# Editing a minibinder against a VRR-NUC domain-containing protein

The target is a VRR-NUC domain-containing protein with this sequence: MMSEKAFENKIKKFLKEKGCYFLKYNPEYFGIKGTPDLLICCNGYFLGIEVKRETGKPSKLQLKKIEEIKNAGGIAMVLYPSGFEKFKKLIEELWNE

The starting design is an 89-residue minibinder: PRLTQEQIERALNRYAARRGGLRARVRLVGSTEDSVAIIVTFTRGDLRIRFKFGADWDPDDPAEAVLEVIVLYHFSQYAARLERIEAAR

Here is the predicted structure of the unmutated complex.
């Protein structure tokens, strides 16, 4: 079973290979919770991605933040290792838009 | 790259200019070669919306790319907050 950190690193490597840019949200300064782990720009599209290992469960606050991003017209999701192939196809489609 | 308060504020205001007199002010709480902590305040007339934000990035990424992610994130959050304010009327 892949750890959350190992999966996050796999996502980061893929994003760099595709020429996407990302920030890692850091709650330490303000203690703000729920914001997705990775904030990404691919071809002008904004994505907020909460990274989980396959057995991980998102908090209620994480799900609320995901819905807020989607309501604002962005892309957001909880991303598990089992969803990674679909995620890769989504990113590739953003470059074709 | 180390980002300055002026860089972030200018980037946000470029996008804000398309929104009917919306202005962004930034207070830089901390920064390093690859991280930032900021407080962003959007204002327009009586409207005032504030966000606290901290993030880090690859130090080799160009400043323009990092700024674009910061801007896109904040405008997604601004839109969500504005929708909640208007729904509460």
């Amino acid at each position: 079973m892949m750890s959350e950190k190992a999966f996050e690193n796999k996502i980061k490597k893929f994003l760099k290979e595709k020429g996407c840019y990302f920030l890692k949200y850091n709650p330490e300064y303000f203690g703000i919770k729920g914001t997705p782990d990775l904030l990404i720009c691919c071809n002008g599209y904004f994505l907020g991605i909460e990274v989980k290992r396959e057995t991980g469960k998102p908090s209620k606050l994480q799900l609320k933040k995901i819905e807020e991003i989607k309501n604002a017209g962005g892309i957001a999701m909880v991303l598990y290792p089992s969803g990674f192939e679909k995620f890769k196809k989504l990113i590739e489609e953003l470059w074709n838009e | 790259p180390r980002l300055t308060q002026e860089q972030i504020e200018r980037a946000l205001n470029r996008y804000a200019a398309r929104r009917g007199g919306l202005r962004a002010r930034v207070r830089l709480v901390g920064s390093t070669e690859d991280s930032v902590a900021i407080i962003v305040t959007f204002t327009r007339g009586d409207l005032r919306i504030r966000f606290k934000f901290g993030a880090d990035w690859d130090p080799d990424d160009p400043a323009e790319a990092v700024l674009e992610v910061i801007v896109l994130y904040h405008f997604s959050q601004y839109a969500a907050r504005l929708e909640r304010i208007e729904a509460a009327r």

The site centers on a largely hydrophobic patch of target strands, comprising Y21, L23, L39, C41 and F46. The binder's second helix lies across it, while its third strand forms backbone hydrogen bonds with target K24 and N26. Target Y29 and F30 meet the binder's strands, and target K16 and E68 supply salt bridges.

All structures and binding effects described here are predicted by computation, not measured in a laboratory. Each mutant is compared with the reference, the best design so far, which is initially the starting design.

## 1. A55W+A79I

Binder A55, in the third strand, rests against target L23, and binder A79, in the second helix, grazes target A72. The mutant ranks far lower and is discarded. It cannot be placed reliably on the target, so its contacts are unknown. Tryptophan may crowd the paired strands, but the two edits cannot be judged separately.

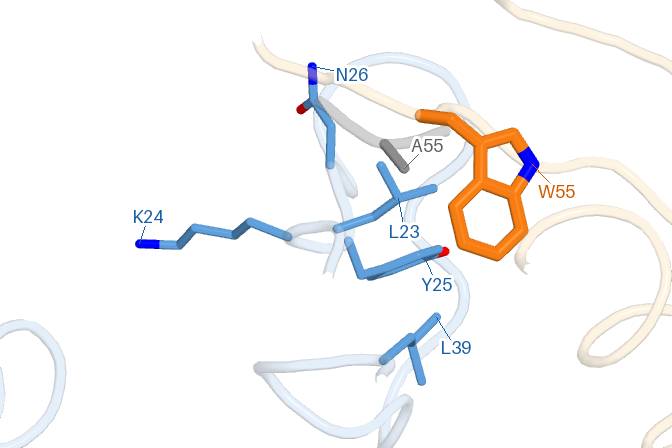
A55W near target L23, K24, Y25, N26 and L39, with the old side chain gray, the new one orange and target residues blue. Only one of the repeated predictions is pictured each time, with dashes for its possible hydrogen bonds; the discussion ignores those that don't recur across predictions.

## 2. A65I

Binder A65, in the second helix, touches target Y21. With isoleucine here, the design ranks far lower, and alanine stays. I65 still meets target Y21, but binder V69 loses its contact with that ring. A side chain that branches next to the backbone may fit poorly here and displace the helix.

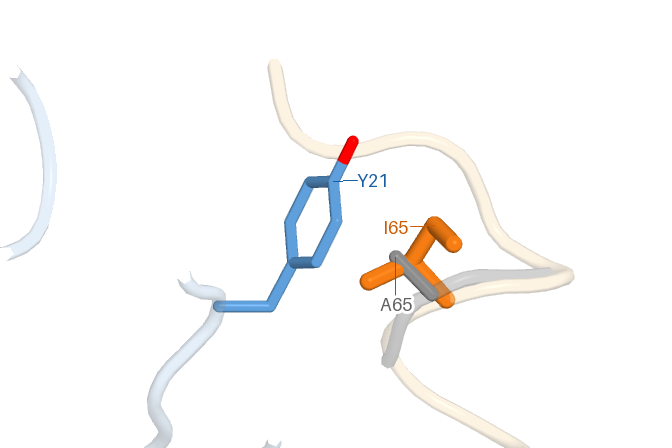
A65I beside target Y21.

## 3. D61T+R84K

Binder D61, in a loop, forms a salt bridge with target K16 and touches target Y21. Binder R84, in the second helix, pairs with target E68. This mutant ranks higher and becomes the reference.

T61 only brushes target Y21, and K84 sits near the like charge of target K64. Binder D58 gains contact with target F22, while binder V69 loses target Y21. With both of the edited residues' salt bridges gone, the contacts do not explain the gain, and neither edit can be credited alone.

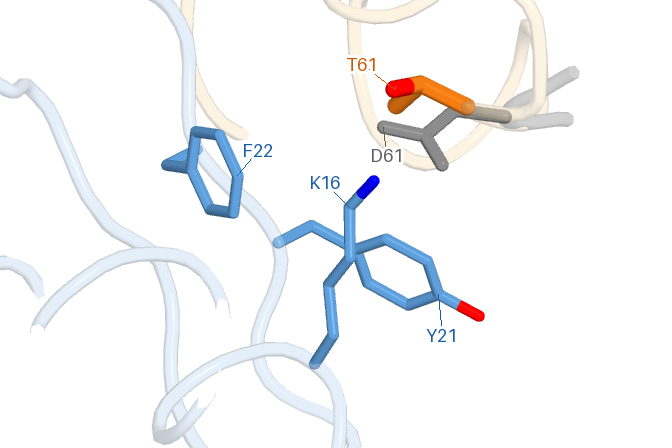
D61T with target K16, Y21 and F22.

## 4. A65I

In the new reference, binder A65 still lies against target Y21. Isoleucine ranks far lower here too and is rejected. It keeps the contact with Y21, but binder E68 and L72 both lose target C41. These losses farther along the helix suggest that a local misfit changes how the whole helix sits.

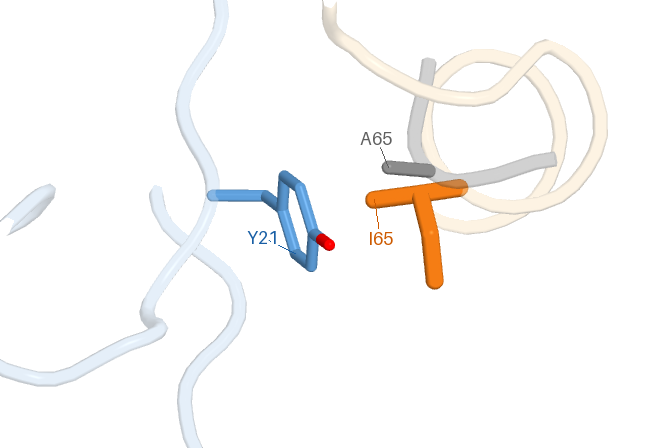
A65I next to target Y21.

## 5. A65Y+L72Q

Binder A65 contacts target Y21, and binder L72, two helical turns along, covers target C41 and F46. The pair ranks lower, leaving the reference unchanged. Y65 touches target Y21, while Q72 keeps F46 but loses C41. Binder D58 also loses target F22.

Polar glutamine may cover the hydrophobic patch less well, although either edit could be responsible. The drop is smaller than with A65I, which suggests that shape, and not just size, matters at position 65.

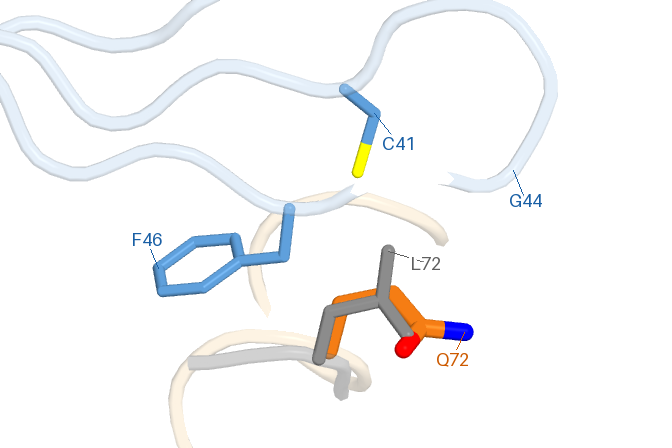
L72Q with target C41, G44 and F46.

## 6. V69I

Binder V69 points from the second helix toward target L23 and L39. Isoleucine ranks higher and is carried forward. It retains both contacts and also reaches target Y21, F22, I40 and C41. Binder T61 settles against target Y21, although binder L72 loses C41. The added carbon probably fills space over the hydrophobic strands while preserving the branched shape already present here.

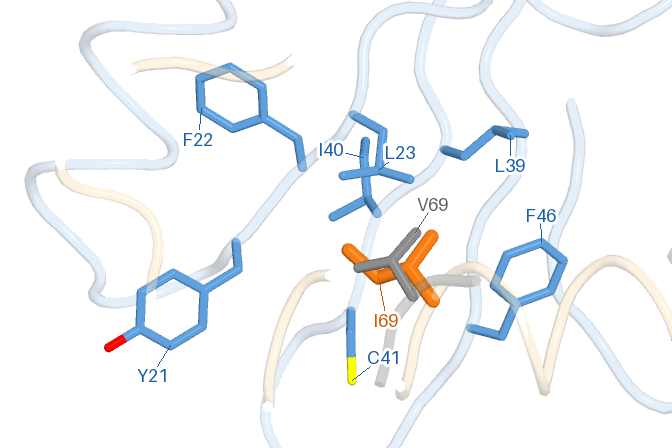
V69I among target Y21, F22, L23, L39, I40, C41 and F46.

## 7. Q77R

Binder Q77, in the second helix, makes a hydrogen bond to target K65. The arginine mutant ranks lower, so glutamine remains. R77 forms a salt bridge with target E68 instead, binder Y73 loses its hydrogen bond and packing with target T35, and binder K52 loses target I32. Arginine cannot accept a hydrogen bond from lysine as glutamine can, and the new bridge apparently fails to repay the losses.

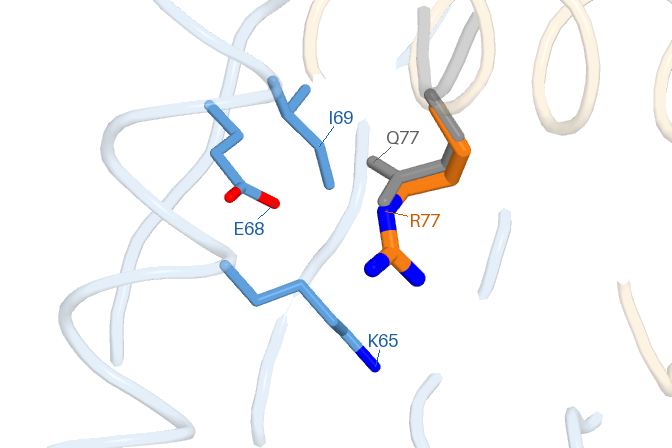
Q77R near target K65, E68 and I69.

## 8. I69M

Binder I69 touches target Y21, F22, L23, L39, I40 and C41. Methionine sends the design far lower in rank, and isoleucine is retained. M69 keeps most of these neighbors but loses target L39, and binder E68 loses target C41. A flexible, unbranched chain probably fills this space less snugly, despite being hydrophobic.

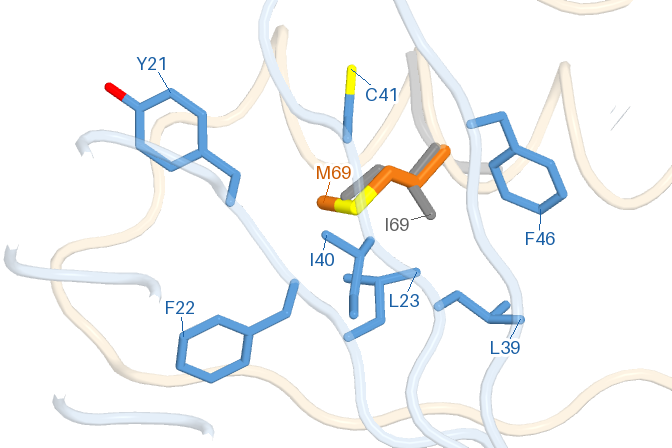
I69M among target Y21, F22, L23, L39, I40, C41 and F46.

## 9. Y73F

Binder Y73, in the second helix, lies against target T35, L39 and F46 and makes a hydrogen bond to T35. Phenylalanine ranks about the same, and the reference keeps tyrosine. F73 loses the hydrogen bond but preserves the packing, suggesting that the ring matters more than its hydroxyl.

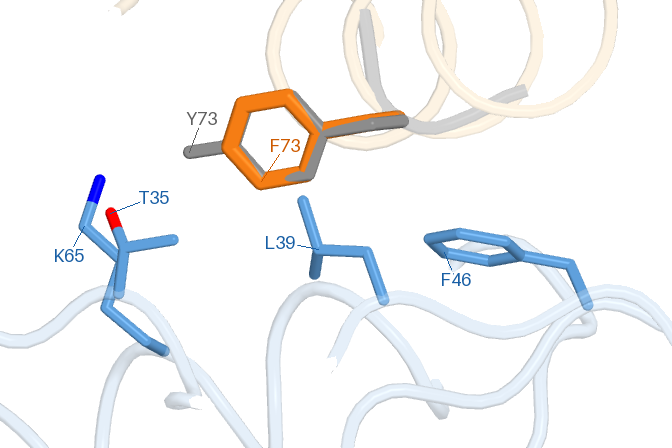
Y73F with target T35, L39, F46 and K65.

## 10. S76N

Binder S76, in the second helix, makes only glancing contact with target F46, I69 and A72. The mutant ranks higher and takes over as the reference.

N76 fits against target F46 and I69 and forms a hydrogen bond to the backbone of target I69. Binder L72 regains target C41 and binder K84 pairs with target E68, although binder K52, D58 and T61 lose some packing. The longer amide probably spans a gap that serine leaves open.

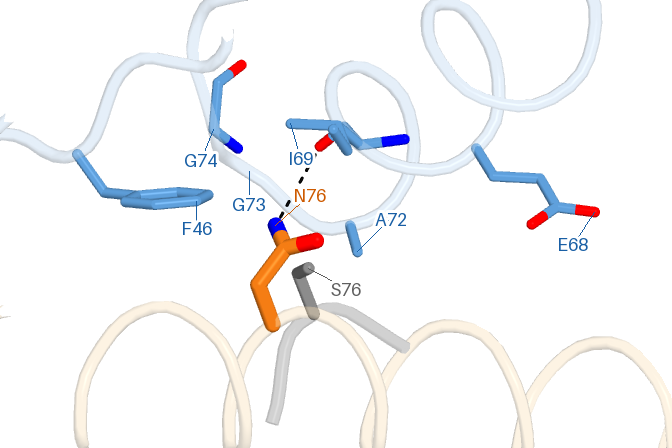
S76N near target F46, E68, I69 and A72.

## 11. Q77V+A80S

Binder Q77 bonds to target K65, while binder A80, a turn along the helix, skims target E68 and A72. Together the edits rank lower, and neither is kept. V77 lies against target K65 and I69 without the hydrogen bond, and S80 grazes target E68. Binder N76 loses its bond and packing with target I69. The lost hydrogen bonds may explain the decline, but this pair alone cannot assign it to either edit.

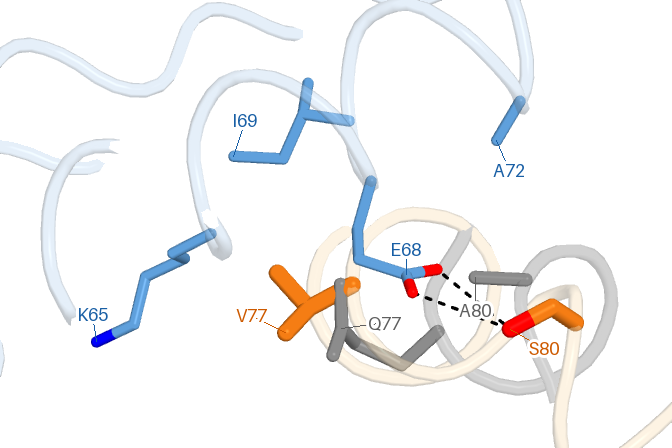
Q77V+A80S with target K65, E68, I69 and A72.

## 12. L72D+Q77V

Binder L72 covers target C41 and F46, and binder Q77 bonds to target K65. This combination ranks lower and is set aside. D72 retains only target F46, V77 touches target K65 and I69, and the hydrogen bonds from binder positions 76 and 77 disappear. A charge on the hydrophobic patch is plausibly costly, though its effect is not isolated.

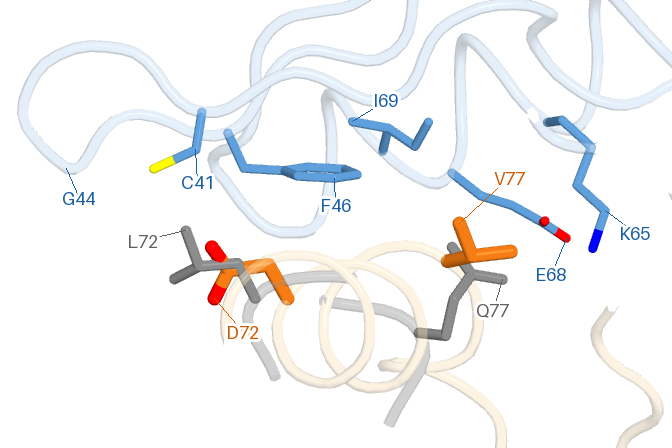
L72D+Q77V near target C41, F46, K65 and I69.

## 13. W57Y

Binder W57, in the loop after the third strand, touches target L23. The ranking is essentially unchanged with tyrosine, so tryptophan stays. Y57 keeps that contact, binder F53 gains target L23, and binder D58 loses target F22. Either aromatic side chain seems able to cover this spot.

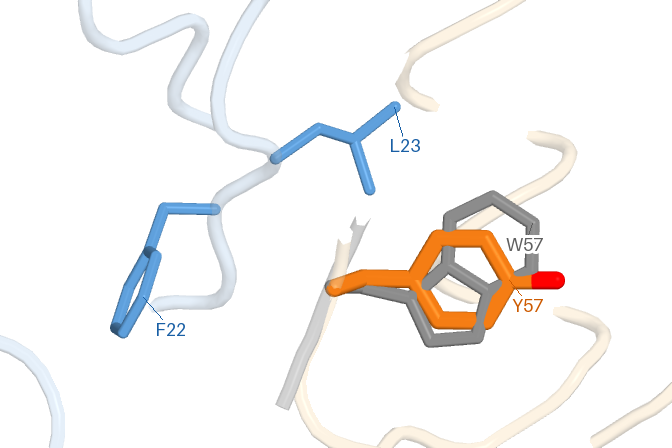
W57Y beside target F22 and L23.

## 14. F53D

Binder F53, in the third strand, sits against target Y25 and L39. Aspartate ranks far lower and is rejected. D53 still meets Y25 but no longer reaches L39. The edit likely removes hydrophobic packing while placing a charge where water has limited access.

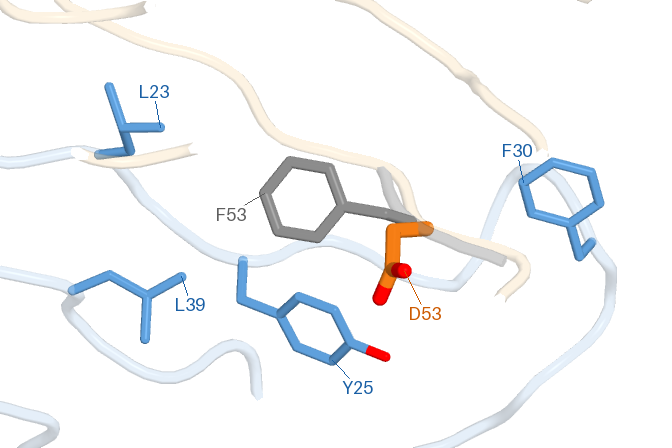
F53D with target L23, Y25, F30 and L39.

## 15. Q77V

Binder Q77, the hydrogen-bond partner of target K65, changes to valine without an accompanying edit. The result ranks lower, and the reference stands. V77 touches target I69, but the bond to K65 is gone. Binder N76 also loses its bond to the target backbone, and binder K84 its bridge to target E68. Valine alone is thus enough to lower the rank, probably by unsettling these neighboring polar contacts.

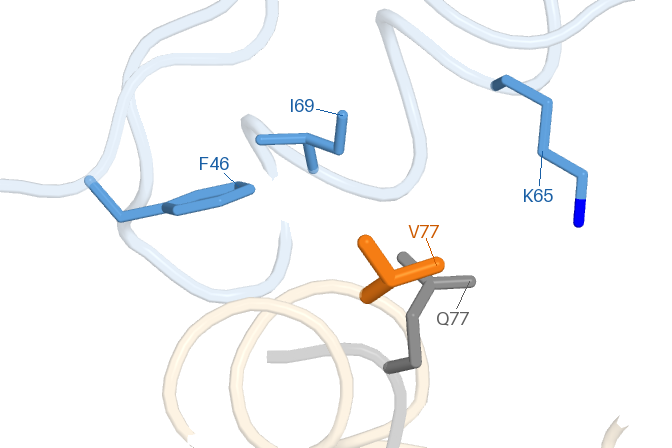
Q77V near target F46, K65 and I69.

## 16. R27E

Binder R27, in the first strand, has no persistent contact with the target. Reversing its charge leaves the rank about level, and the edit is not adopted. E27 also stays clear of the target, which probably explains the indifference.

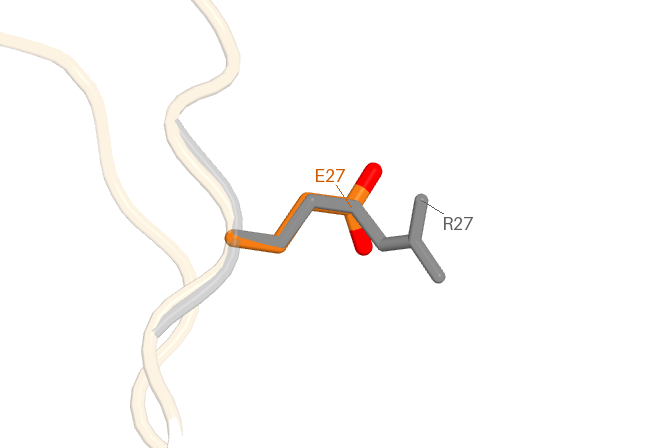
R27E, with no target residue close enough to draw.

## 17. A65I

Binder A65 touches target Y21 in a reference that now includes V69I and S76N. The mutant ranks far lower, and alanine is kept. I65 still meets Y21, so the contacts alone do not explain the drop. The same outcome in three backgrounds suggests a local problem with isoleucine's shape.

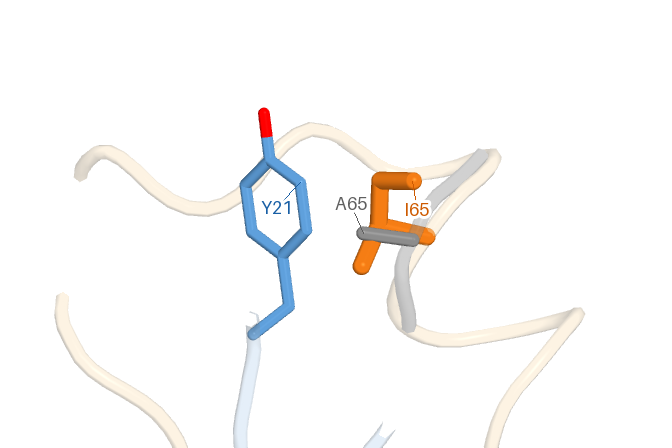
A65I alongside target Y21.

## What the target wants from a binder

The best design is mutant 10, which carries D61T+V69I+S76N+R84K: PRLTQEQIERALNRYAARRGGLRARVRLVGSTEDSVAIIVTFTRGDLRIRFKFGADWDPDTPAEAVLEIIVLYHFNQYAARLEKIEAAR

It ranks far higher than the starting design, and its interface is predicted with confidence.

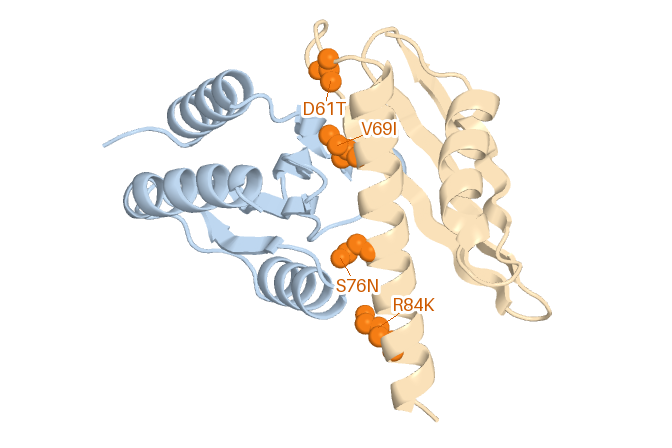
The final complex, with the target pale blue, the binder pale orange and side chains that differ from the start as orange spheres.

The predictions favor a binder that pairs its backbone at G54 and D56 with the target and covers the hydrophobic strands with well-fitted side chains. On the binder, that means isoleucine at 69, phenylalanine at 53, alanine at 65 and probably leucine at 72. Aromatic rings serve at 57 and 73, with some freedom in their identity.

Farther along the helix, the predictions favor neutral amides: binder N76 bonds to the backbone of target I69, and binder Q77 to target K65. Binder T61 and K84 are supported only as a pair.

For predicted binding, the binder edits to avoid are isoleucine at 65, methionine at 69, aspartate at 53, and valine or arginine at 77. Tryptophan at 55 and polar residues at 72 are also suspect, though they appear only in combination with other edits.